Designing an antibody Fv against AmpR

A surface that mixes charged, polar and greasy groups poses a chemical problem: a binder must cover the hydrocarbon without stranding a charge or hydrogen-bonding group away from water. The site on AmpR, a helix-turn-helix transcriptional activator from Enterobacteriaceae, was such a surface. All structures and outcomes here were computed, and none was confirmed by experiment.

Target sequence: MSKRLPPLNALRVFDAAARHLSFTRAAEELFVTQAAVSHQIKSLEDFLGLKLFRRRNRSLLLTEEGQSYFLDIKEIFFAINRRDA

Starting Fv: VH: EVQLQESGAELVRPGTSVKMSCKAAGYTFPIYLMGWVKQRPGHGLEWIGDINLYNGNTNYNEKFKGKATLTADTSSSTAYMQLSSLTSEDSALYYCARGEISTPGLIDYWGQGTLVTVSA VL: DIVMTQSPASLSASVGETVTITCRASENIDDELTWYQQKQGKSPQLLVYNADYLAEGVPSRFSGSGSGTQFSLKINSLQPEDFGSYYCQHRYKYPLTFGTGTKLEIK

In silico complex, binder last:
């Protein structure tokens, strides 16, 4: 089976989680629960076959794959916004 | 192991320019921001600016626009800062500082600093 | 620009004491505050981010707190390696600015 596009809502969730480095604060921004954010991130990671975040104790940071993916997503969002301008 | 190796100390005259380097190792250079910070005794730390190594975009503290120019060479994993029209106010220790791409200003690794001394 | 003010500017304390350093932002920065530790003659090191998240390898005797405009860094049971300077820094908007610094000296 060829891969499909990632779920677009999960990209929105990832963008918020990456900017805050916190699932709780991303949930606050998106008006959803922290559990919903966590599930969306896990679903995205499963879809990609990659870990986007690493957790150590209380810390939450991007992996190098997460850094790279954030750059890709920002280019996508930037291109969409240019066309709306 | 992440390493940021800055170029050596500079003794320079007023009115000249200086270009310092920050060579990165132990990580994927283009997927992080590289920032620069000035430290003088009694003045604390001042953020100069950063460069997005993926797209080349820069953000400068307005205070340093026209003073500092940030560039990079991804093939050598090296970031550069040039300071122009040097005065005694530019005598300081200058750090390069690796930033998270999604949270500019979260600096997780610092170079050892380049000391610039501007003397007549 | 957001002005970051630290208090106290300097502090003397003995090994084993508990100290608290404060940082005040001139406007709301949510939780987007970072603490750095700079030991004498060394470059700064990441200590706390997002106001209360410890960086990797930072001992649990350090803790950060606060949101909005008032923030604190608490160091329980000071150790000899904790002496040096501490800086807060916001990442809320450009330009990024650092606090005025707090020098922690051995009594």
């Amino acid at each position: 089976m060829s891969k499909r596009l990632p779920p677009l809502n999960a990209l929105r969730v990832f963008d918020a989680a990456a900017r805050h480095l916190s699932f709780t604060r991303a949930a606050e921004e998106l008006f959803v629960t922290q559990a919903a954010v966590s599930h969306q991130i896990k679903s995205l990671e499963d879809f990609l076959g990659l870990k986007l975040f690493r957790r150590r104790n209380r810390s939450l940071l991007l992996t190098e794959e997460g850094q790279s993916y954030f750059l890709d997503i920002k280019e996508i969002f930037f291109a969409i916004n240019r066309r709306d301008a | 192991e992440v390493q940021l190796q800055e170029s050596g100390a500079e003794l320079v005259r007023p009115g000249t320019s200086v270009k310092m380097s920050c060579k990165a190792a132990g990580y994927t250079f283009p997927i992080y921001l590289m920032g620069w910070v000035k430290q003088r005794p009694g003045h604390g730390l001042e953020w100069i600016g950063d460069i997005n190594l993926y797209n080349g975009n820069t953000n400068y503290n307005e205070k340093f626009k026209g003073k500092a120019t940030l560039t990079a060479d991804t093939s050598s994993s090296t970031a550069y800062m040039q300071l122009s029209s040097l005065t005694s106010e530019d005598s300081a220790l200058y750090y390069c500082a690796r930033g998270e791409i999604s949270t500019p200003g979260l600096i997780d690794y610092w170079g050892q600093g380049t000391l610039v001394t501007v003397s007549a | 620009d957001i002005v970051m003010t630290q208090s106290p500017a300097s502090l003397s304390a003995s090994v084993g004491e508990t100290v608290t350093i404060t940082c005040r932002a001139s406007e709301n920065i949510d939780d987007e505050l970072t603490w750095y530790q700079q030991k004498q003659g060394k470059s700064p090191q990441l200590l706390v981010y997002n106001a209360d998240y410890l960086a990797e390898g930072v001992p649990s005797r350090f803790s950060g707190s606060g949101s909005g405009t008032q923030f604190s860094l608490k160091i329980n049971s000071l150790q000899p390696e904790d002496f040096g300077s501490y800086y807060c820094q916001h990442r809320y908007k450009y330009p990024l600015t650092f606090g005025t610094g707090t020098k922690l000296e051995i009594k």

Numbering is sequential along each chain. Antibody residues are marked HC (heavy chain) or LC (light chain), and unmarked residues belong to the target. Initially, the HC loops met the helix bearing Glu64, Gln67 and Leu71, the LC faced Arg25 and the strand around Leu61, and both chains reached Ala18 to Ser22. Each round mutated the running best, at first the starting Fv, and was compared with it.

Round 1. HC p.Tyr32Phe/LC p.Tyr53Ser lowered predicted affinity and was discarded. HC Tyr32, in CDR-H1, had rested against Glu64 and Gln67, while LC Tyr53, in CDR-L2, had hydrogen-bonded to Ser22. One mutation removed a hydroxyl and the other a ring, but the variant could not be placed reliably, so its contacts offered no explanation.

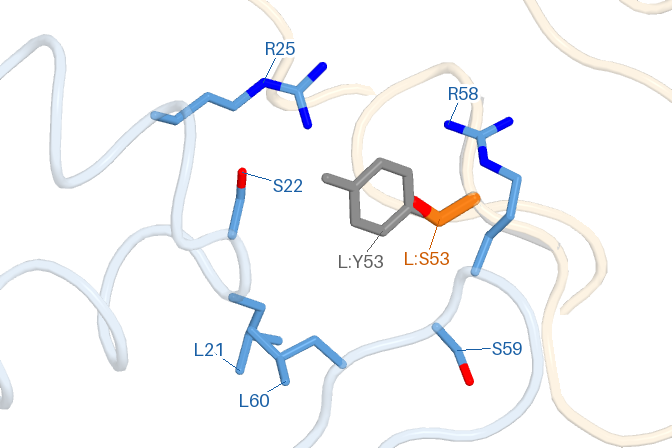
LC p.Tyr53Ser superimposed on the earlier pose near Ser22 and Ser59, with the old side chain gray, the new one orange and target residues blue. The close-ups each come from a single predicted structure, whose polar contacts are dashed; the description keeps to bonds found in a majority of the models.

Round 2. With HC p.Thr28Pro/HC p.Ile101Trp, predicted affinity fell, and the pair was dropped. HC Thr28 had hydrogen-bonded to Glu64 through both backbone and side chain; proline can donate through neither. Tryptophan may also have been too bulky where HC Ile101, in CDR-H3, met Gln67, Phe70 and Leu71. No dependable pose emerged to test either idea.

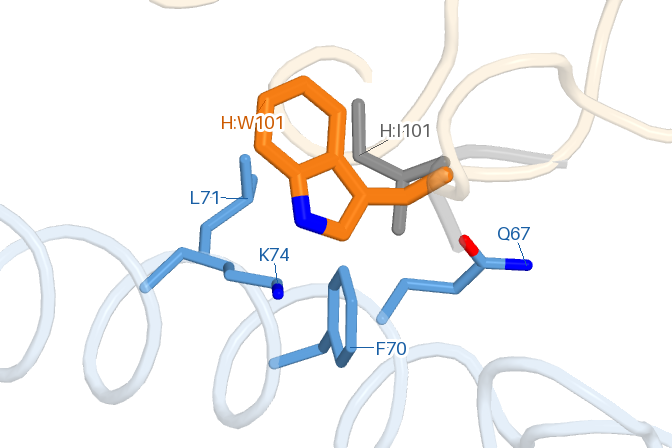
HC p.Ile101Trp superimposed on the earlier pose beside Gln67, Phe70 and Leu71.

Round 3. HC p.Thr103Val/LC p.Asp31Leu raised predicted affinity and became the running best. Valine kept threonine's contacts with Arg19 and Leu21, plausibly suiting their hydrocarbon better with a methyl in place of a hydroxyl. In CDR-L1, LC Leu31 still lay against Arg25, and LC Asp30 took over the salt bridge. Neither mutation was tested alone.

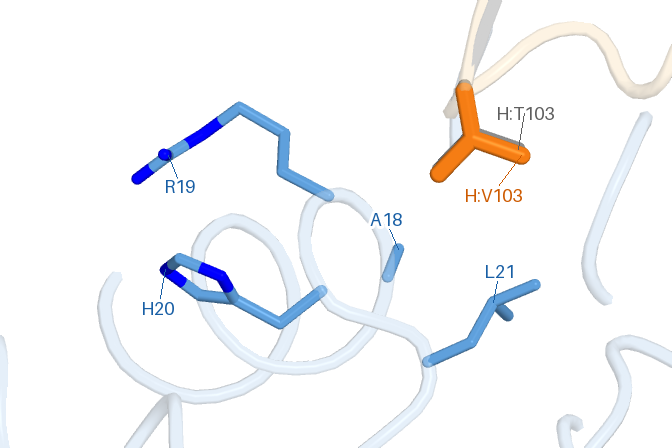
HC p.Thr103Val beside Arg19 and Leu21.

Round 4. HC p.Tyr32Thr gave much lower predicted affinity and was rejected. The ring had covered Glu64 and Gln67, and without it the model found no convincing arrangement. Since this mutation came alone, it showed that a short side chain, even one bearing a hydroxyl, could not stand in for this tyrosine.

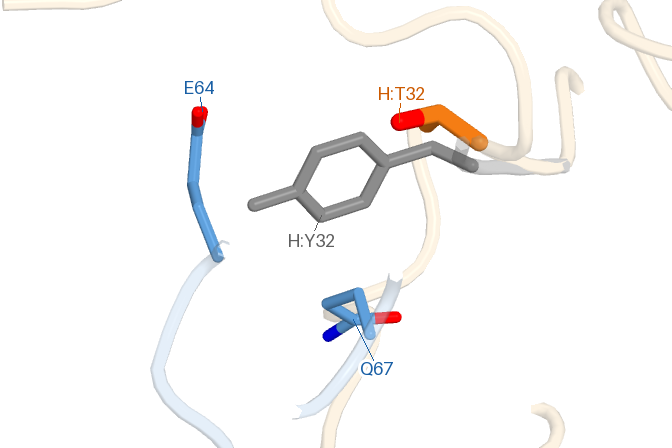
HC p.Tyr32Thr superimposed on the earlier pose beside Glu64 and Gln67.

Round 5. After HC p.Tyr32Ser/LC p.Tyr53Met, predicted affinity was far lower, leaving the running best unchanged. The placement was again uncertain. Serine shortened HC position 32, while methionine could not reproduce the hydrogen bond to Ser22 made by LC Tyr53, whose ring had also touched Ser59. The first mutation might have sufficed to cause the loss.

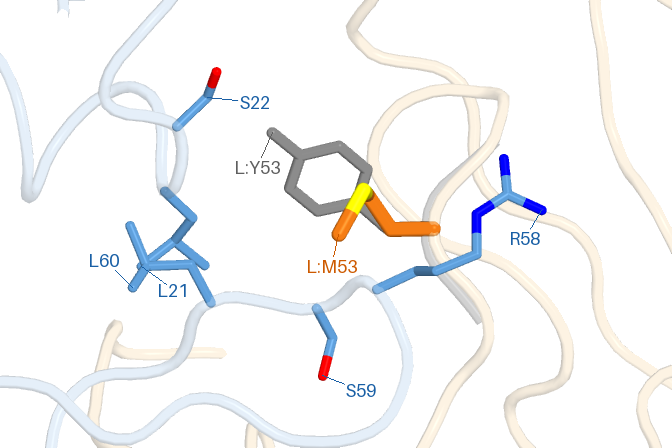
LC p.Tyr53Met superimposed on the earlier pose near Ser22 and Ser59.

Round 6. HC p.Tyr54His/LC p.Asp30Ser yielded higher predicted affinity, and both were kept. In CDR-H2, histidine retained contact with Leu71 but gave up tyrosine's packing and hydrogen bond with Glu75. LC Ser30 replaced the Arg25 salt bridge with a hydrogen bond. Elsewhere, HC Tyr32 gained a hydrogen bond to Glu64 and HC Val103 left Arg19. These mixed changes did not clearly explain the gain.

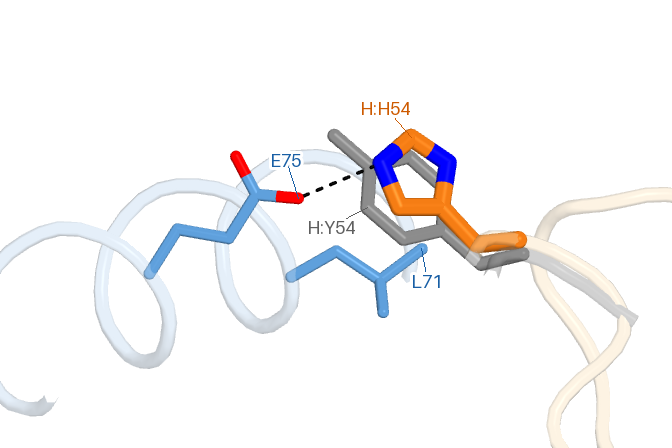
HC p.Tyr54His beside Leu71 and Glu75.

Round 7. HC p.Glu100Leu increased predicted affinity and was carried forward. This CDR-H3 glutamate had hydrogen-bonded to Gln67, whereas leucine simply packed against it. HC Val103 regained Arg19 and LC Tyr53 reached Arg58, although HC Ile101 lost its hold on Gln67. Removing a polar group from water is costly, and glutamate's hydrogen bond probably had not repaid that cost.

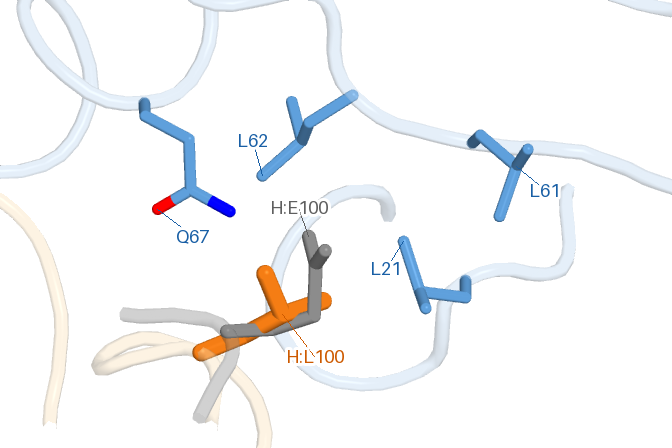
HC p.Glu100Leu among Leu21, Leu61, Leu62 and Gln67.

Round 8. LC p.Glu32Asp/LC p.Ala55Met produced a new running best, with higher predicted affinity. Neither original residue had touched the target consistently. The shorter acid now formed a salt bridge with Arg25, and methionine extended from CDR-L2 to the greasy Leu61. LC Asn50 also bonded to Arg25, and LC Leu54 made a backbone hydrogen bond with Arg58, while LC Asp52 lost a salt bridge to that arginine. Either mutation could have contributed.

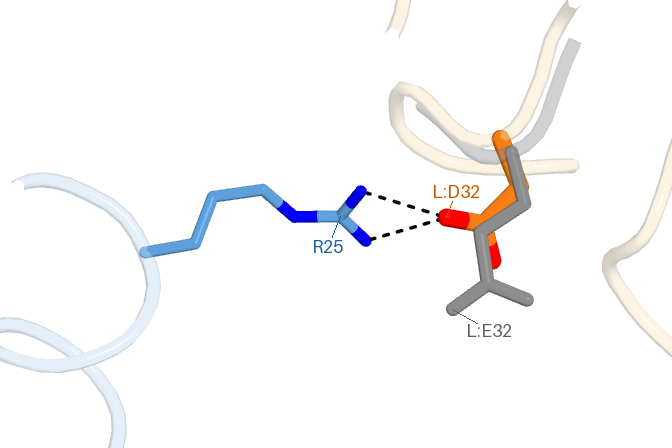
LC p.Glu32Asp beside Arg25.

Round 9. HC p.Tyr32Met/HC p.Ser102His sharply reduced predicted affinity and was set aside. Methionine still touched Gln67. At the tip of CDR-H3, histidine added Leu21, Leu62 and Gln67 to serine's contacts with Ala18 and Phe70, but lost the hydrogen bond to the Ala18 backbone. LC Leu54 also lost its bond with Arg58. The extra contacts may have reflected crowding, though the missing tyrosine was an equally plausible cause.

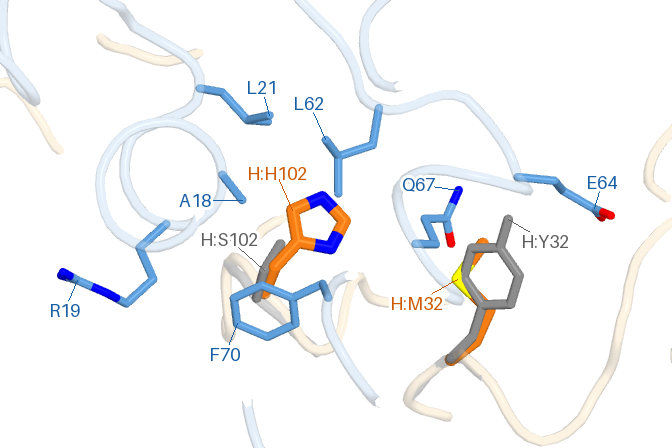
HC p.Tyr32Met/HC p.Ser102His with Ala18, Leu21, Glu64, Gln67 and Phe70.

Round 10. For LC p.Glu56Lys/LC p.Arg91Pro, predicted affinity was much lower, and neither was retained. LC Glu56, in CDR-L2, had formed salt bridges with Arg54 and Arg56; lysine instead put a positive charge beside Arg56. Proline in CDR-L3 removed a like-charge approach to Arg25 but made no lasting contact. The charge reversal was the likelier culprit, although proline could also have distorted its loop.

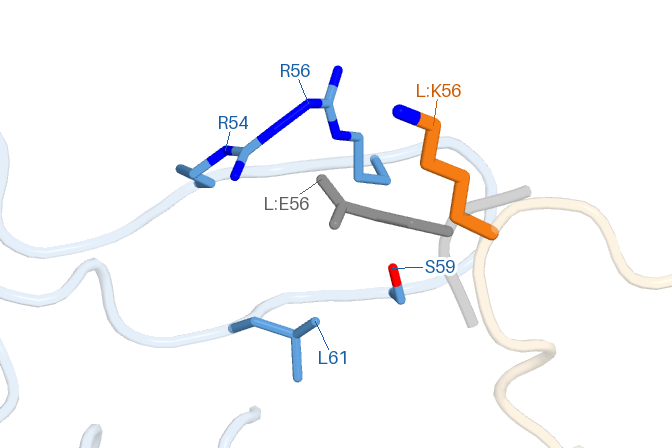
LC p.Glu56Lys near Arg54, Arg56 and Leu61.

Round 11. HC p.Val103Tyr/LC p.Asp32Glu left predicted affinity essentially unchanged and was not adopted. Tyrosine added His20 to valine's contacts with Arg19 and Leu21, while the longer acid lost the Arg25 salt bridge. A gain and a loss may have cancelled, or both may have mattered little.

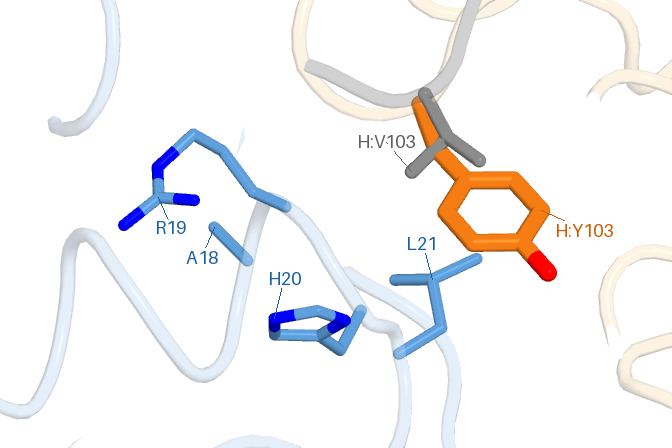
HC p.Val103Tyr beside Arg19, His20 and Leu21.

Round 12. HC p.Tyr27Asp/HC p.Tyr32Ile drove predicted affinity far lower and was discarded. HC Tyr27 had only grazed Glu64, and aspartate made no stable contact. Isoleucine touched Leu71 as well as Gln67, and HC Arg98 gained a salt bridge to Glu64, but HC Thr28 lost both its hydrogen bonds to that glutamate. Removing two aromatic rings had probably reshaped CDR-H1.

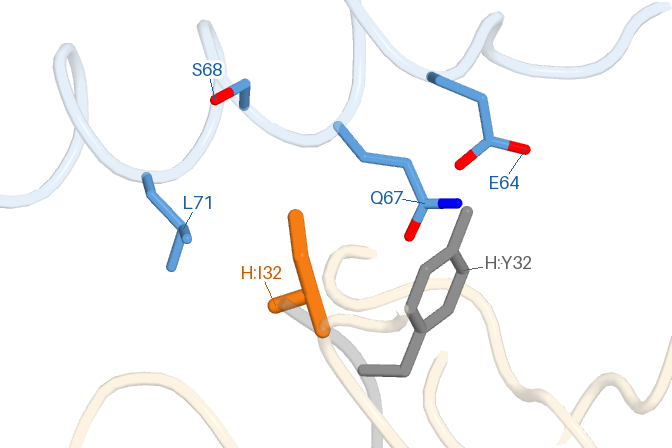
HC p.Tyr32Ile near Glu64, Gln67 and Leu71.

Round 13. With HC p.Leu106Tyr/LC p.Leu54Phe, predicted affinity rose, and the variant became the running best. In CDR-H3, tyrosine packed against Leu21, which leucine had only brushed. LC Phe54 kept the backbone bond with Arg58 and also lay against that residue, a favorable setting for an aromatic ring. The framework backbone at LC Val58 and LC Pro59 gained hydrogen bonds to Arg58 too.

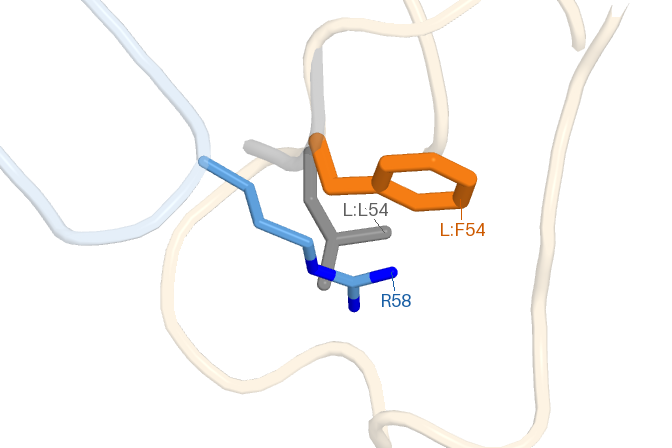
LC p.Leu54Phe beside Arg58.

Round 14. HC p.Ser102Ala/LC p.Phe54Leu made no appreciable difference to predicted affinity, so the running best stood. Alanine still fitted against Ala18 and Phe70, without serine's hydrogen bond. Leucine kept both contacts with Arg58, though the two framework bonds disappeared. Unless opposing effects cancelled, neither the hydroxyl nor the ring was essential, hinting that HC Tyr106 had mattered in the previous round.

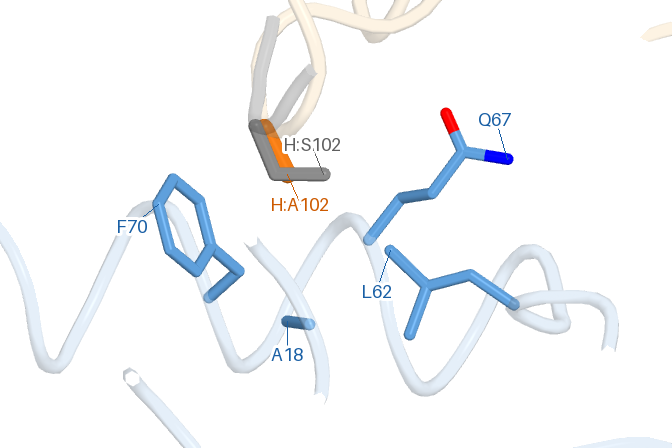
HC p.Ser102Ala near Ala18 and Phe70.

Round 15. HC p.His54Phe/LC p.Asp32Phe brought predicted affinity down and was rejected. HC Phe54 touched Leu71 just as histidine had. LC Phe32, however, traded the Arg25 salt bridge for a glancing contact with His20. LC Asn50 lost its bonds to Arg25 and the Leu21 backbone, suggesting that the bulky ring had disturbed this polar network.

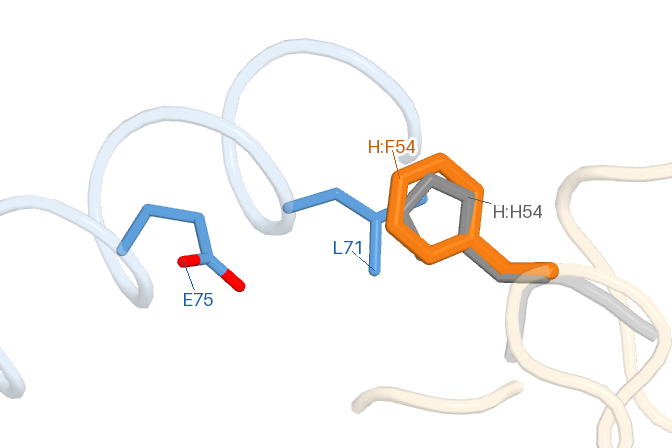
HC p.His54Phe beside Leu71 and Glu75.

Round 16. HC p.Ile31Leu/HC p.Val103Gln resulted in lower predicted affinity and was dropped. In CDR-H1, leucine still met Glu64 and Gln67 but exchanged Leu71 for Ser68 and lost a backbone hydrogen bond to Gln67. Glutamine stayed on Leu21 and bonded to the His20 backbone, but left Arg19. The new bond apparently did not offset the lost packing.

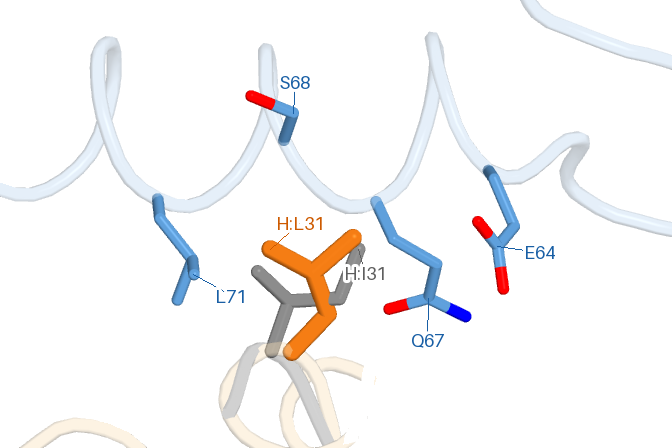
HC p.Ile31Leu among Glu64, Gln67, Ser68 and Leu71.

Round 17. Under HC p.Leu100Gln, predicted affinity declined, and leucine was retained. By then leucine only skimmed Leu21 and Gln67, whereas glutamine hydrogen-bonded to Gln67; LC Tyr49 meanwhile lost contact with Leu21. Both glutamate and glutamine had now made that bond and fared worse than leucine, which suggested a preference for nonpolar character here beyond the mere absence of charge.

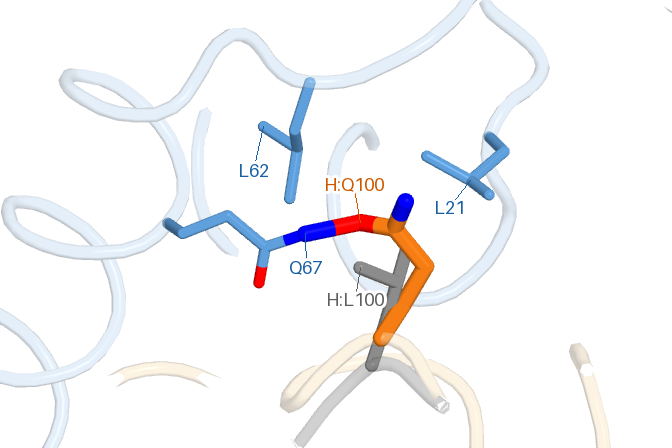
HC p.Leu100Gln near Leu21, Leu62 and Gln67.

Round 18. LC p.Ser30Asp/LC p.Asn50Pro caused a large drop in predicted affinity and was not kept. Aspartate, like serine, scarcely reached Arg25. Proline erased the hydrogen bonds from LC Asn50, in CDR-L2, to Arg25 and the backbones of His20 and Leu21. Neighboring LC Tyr49 also lost its Leu60 backbone bond and Leu61 contact, making proline the more probable cause.

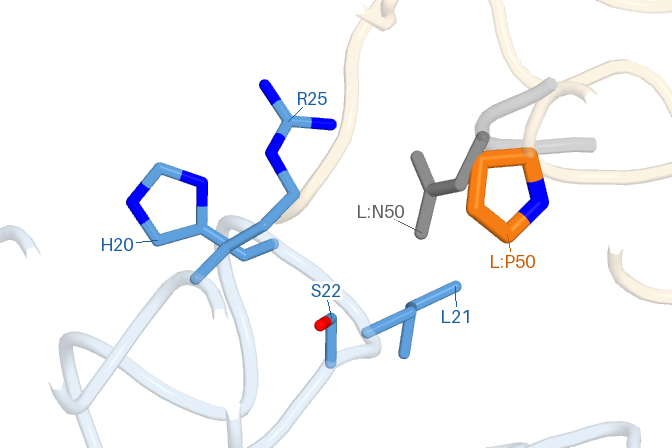
LC p.Asn50Pro near His20, Leu21 and Arg25.

The best design overall came from round 13 and combined the mutations of rounds 3, 6, 7, 8 and 13. Its predicted affinity was far higher than that of the starting Fv, and its interface was modelled with confidence.

Final Fv: VH: EVQLQESGAELVRPGTSVKMSCKAAGYTFPIYLMGWVKQRPGHGLEWIGDINLHNGNTNYNEKFKGKATLTADTSSSTAYMQLSSLTSEDSALYYCARGLISVPGYIDYWGQGTLVTVSA VL: DIVMTQSPASLSASVGETVTITCRASENISLDLTWYQQKQGKSPQLLVYNADYFMEGVPSRFSGSGSGTQFSLKINSLQPEDFGSYYCQHRYKYPLTFGTGTKLEIK

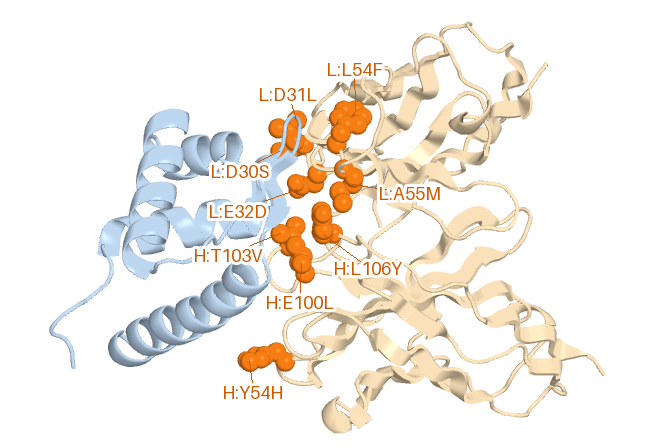
The final complex, with the target pale blue, the binder pale orange and side chains that differ from the start as orange spheres.

Along the Glu64 to Leu71 helix, the predictions favored a hydrogen-bond donor at HC 28, isoleucine at HC 31 and HC 101, and especially tyrosine at HC 32. Around Ala18, Leu21 and Phe70, they favored a small residue at HC 102, nonpolar or aromatic packing at HC 103 and HC 106, and leucine at HC 100. On the basic side, they favored acids within reach of Arg25 and Arg56, at LC 32 and LC 56, together with asparagine at LC 50 and tyrosines at LC 49 and LC 53 for hydrogen bonding. Only the preferences at HC 32 and HC 100 rested on single mutations; the others were inferred from pairs and contacts. The changes to avoid, by these predictions, were replacing HC Tyr32, adding bulk at HC 102 or LC 32, placing a positive charge beside Arg56, putting proline at a hydrogen-bonding position, and making HC 100 polar for the sake of one hydrogen bond.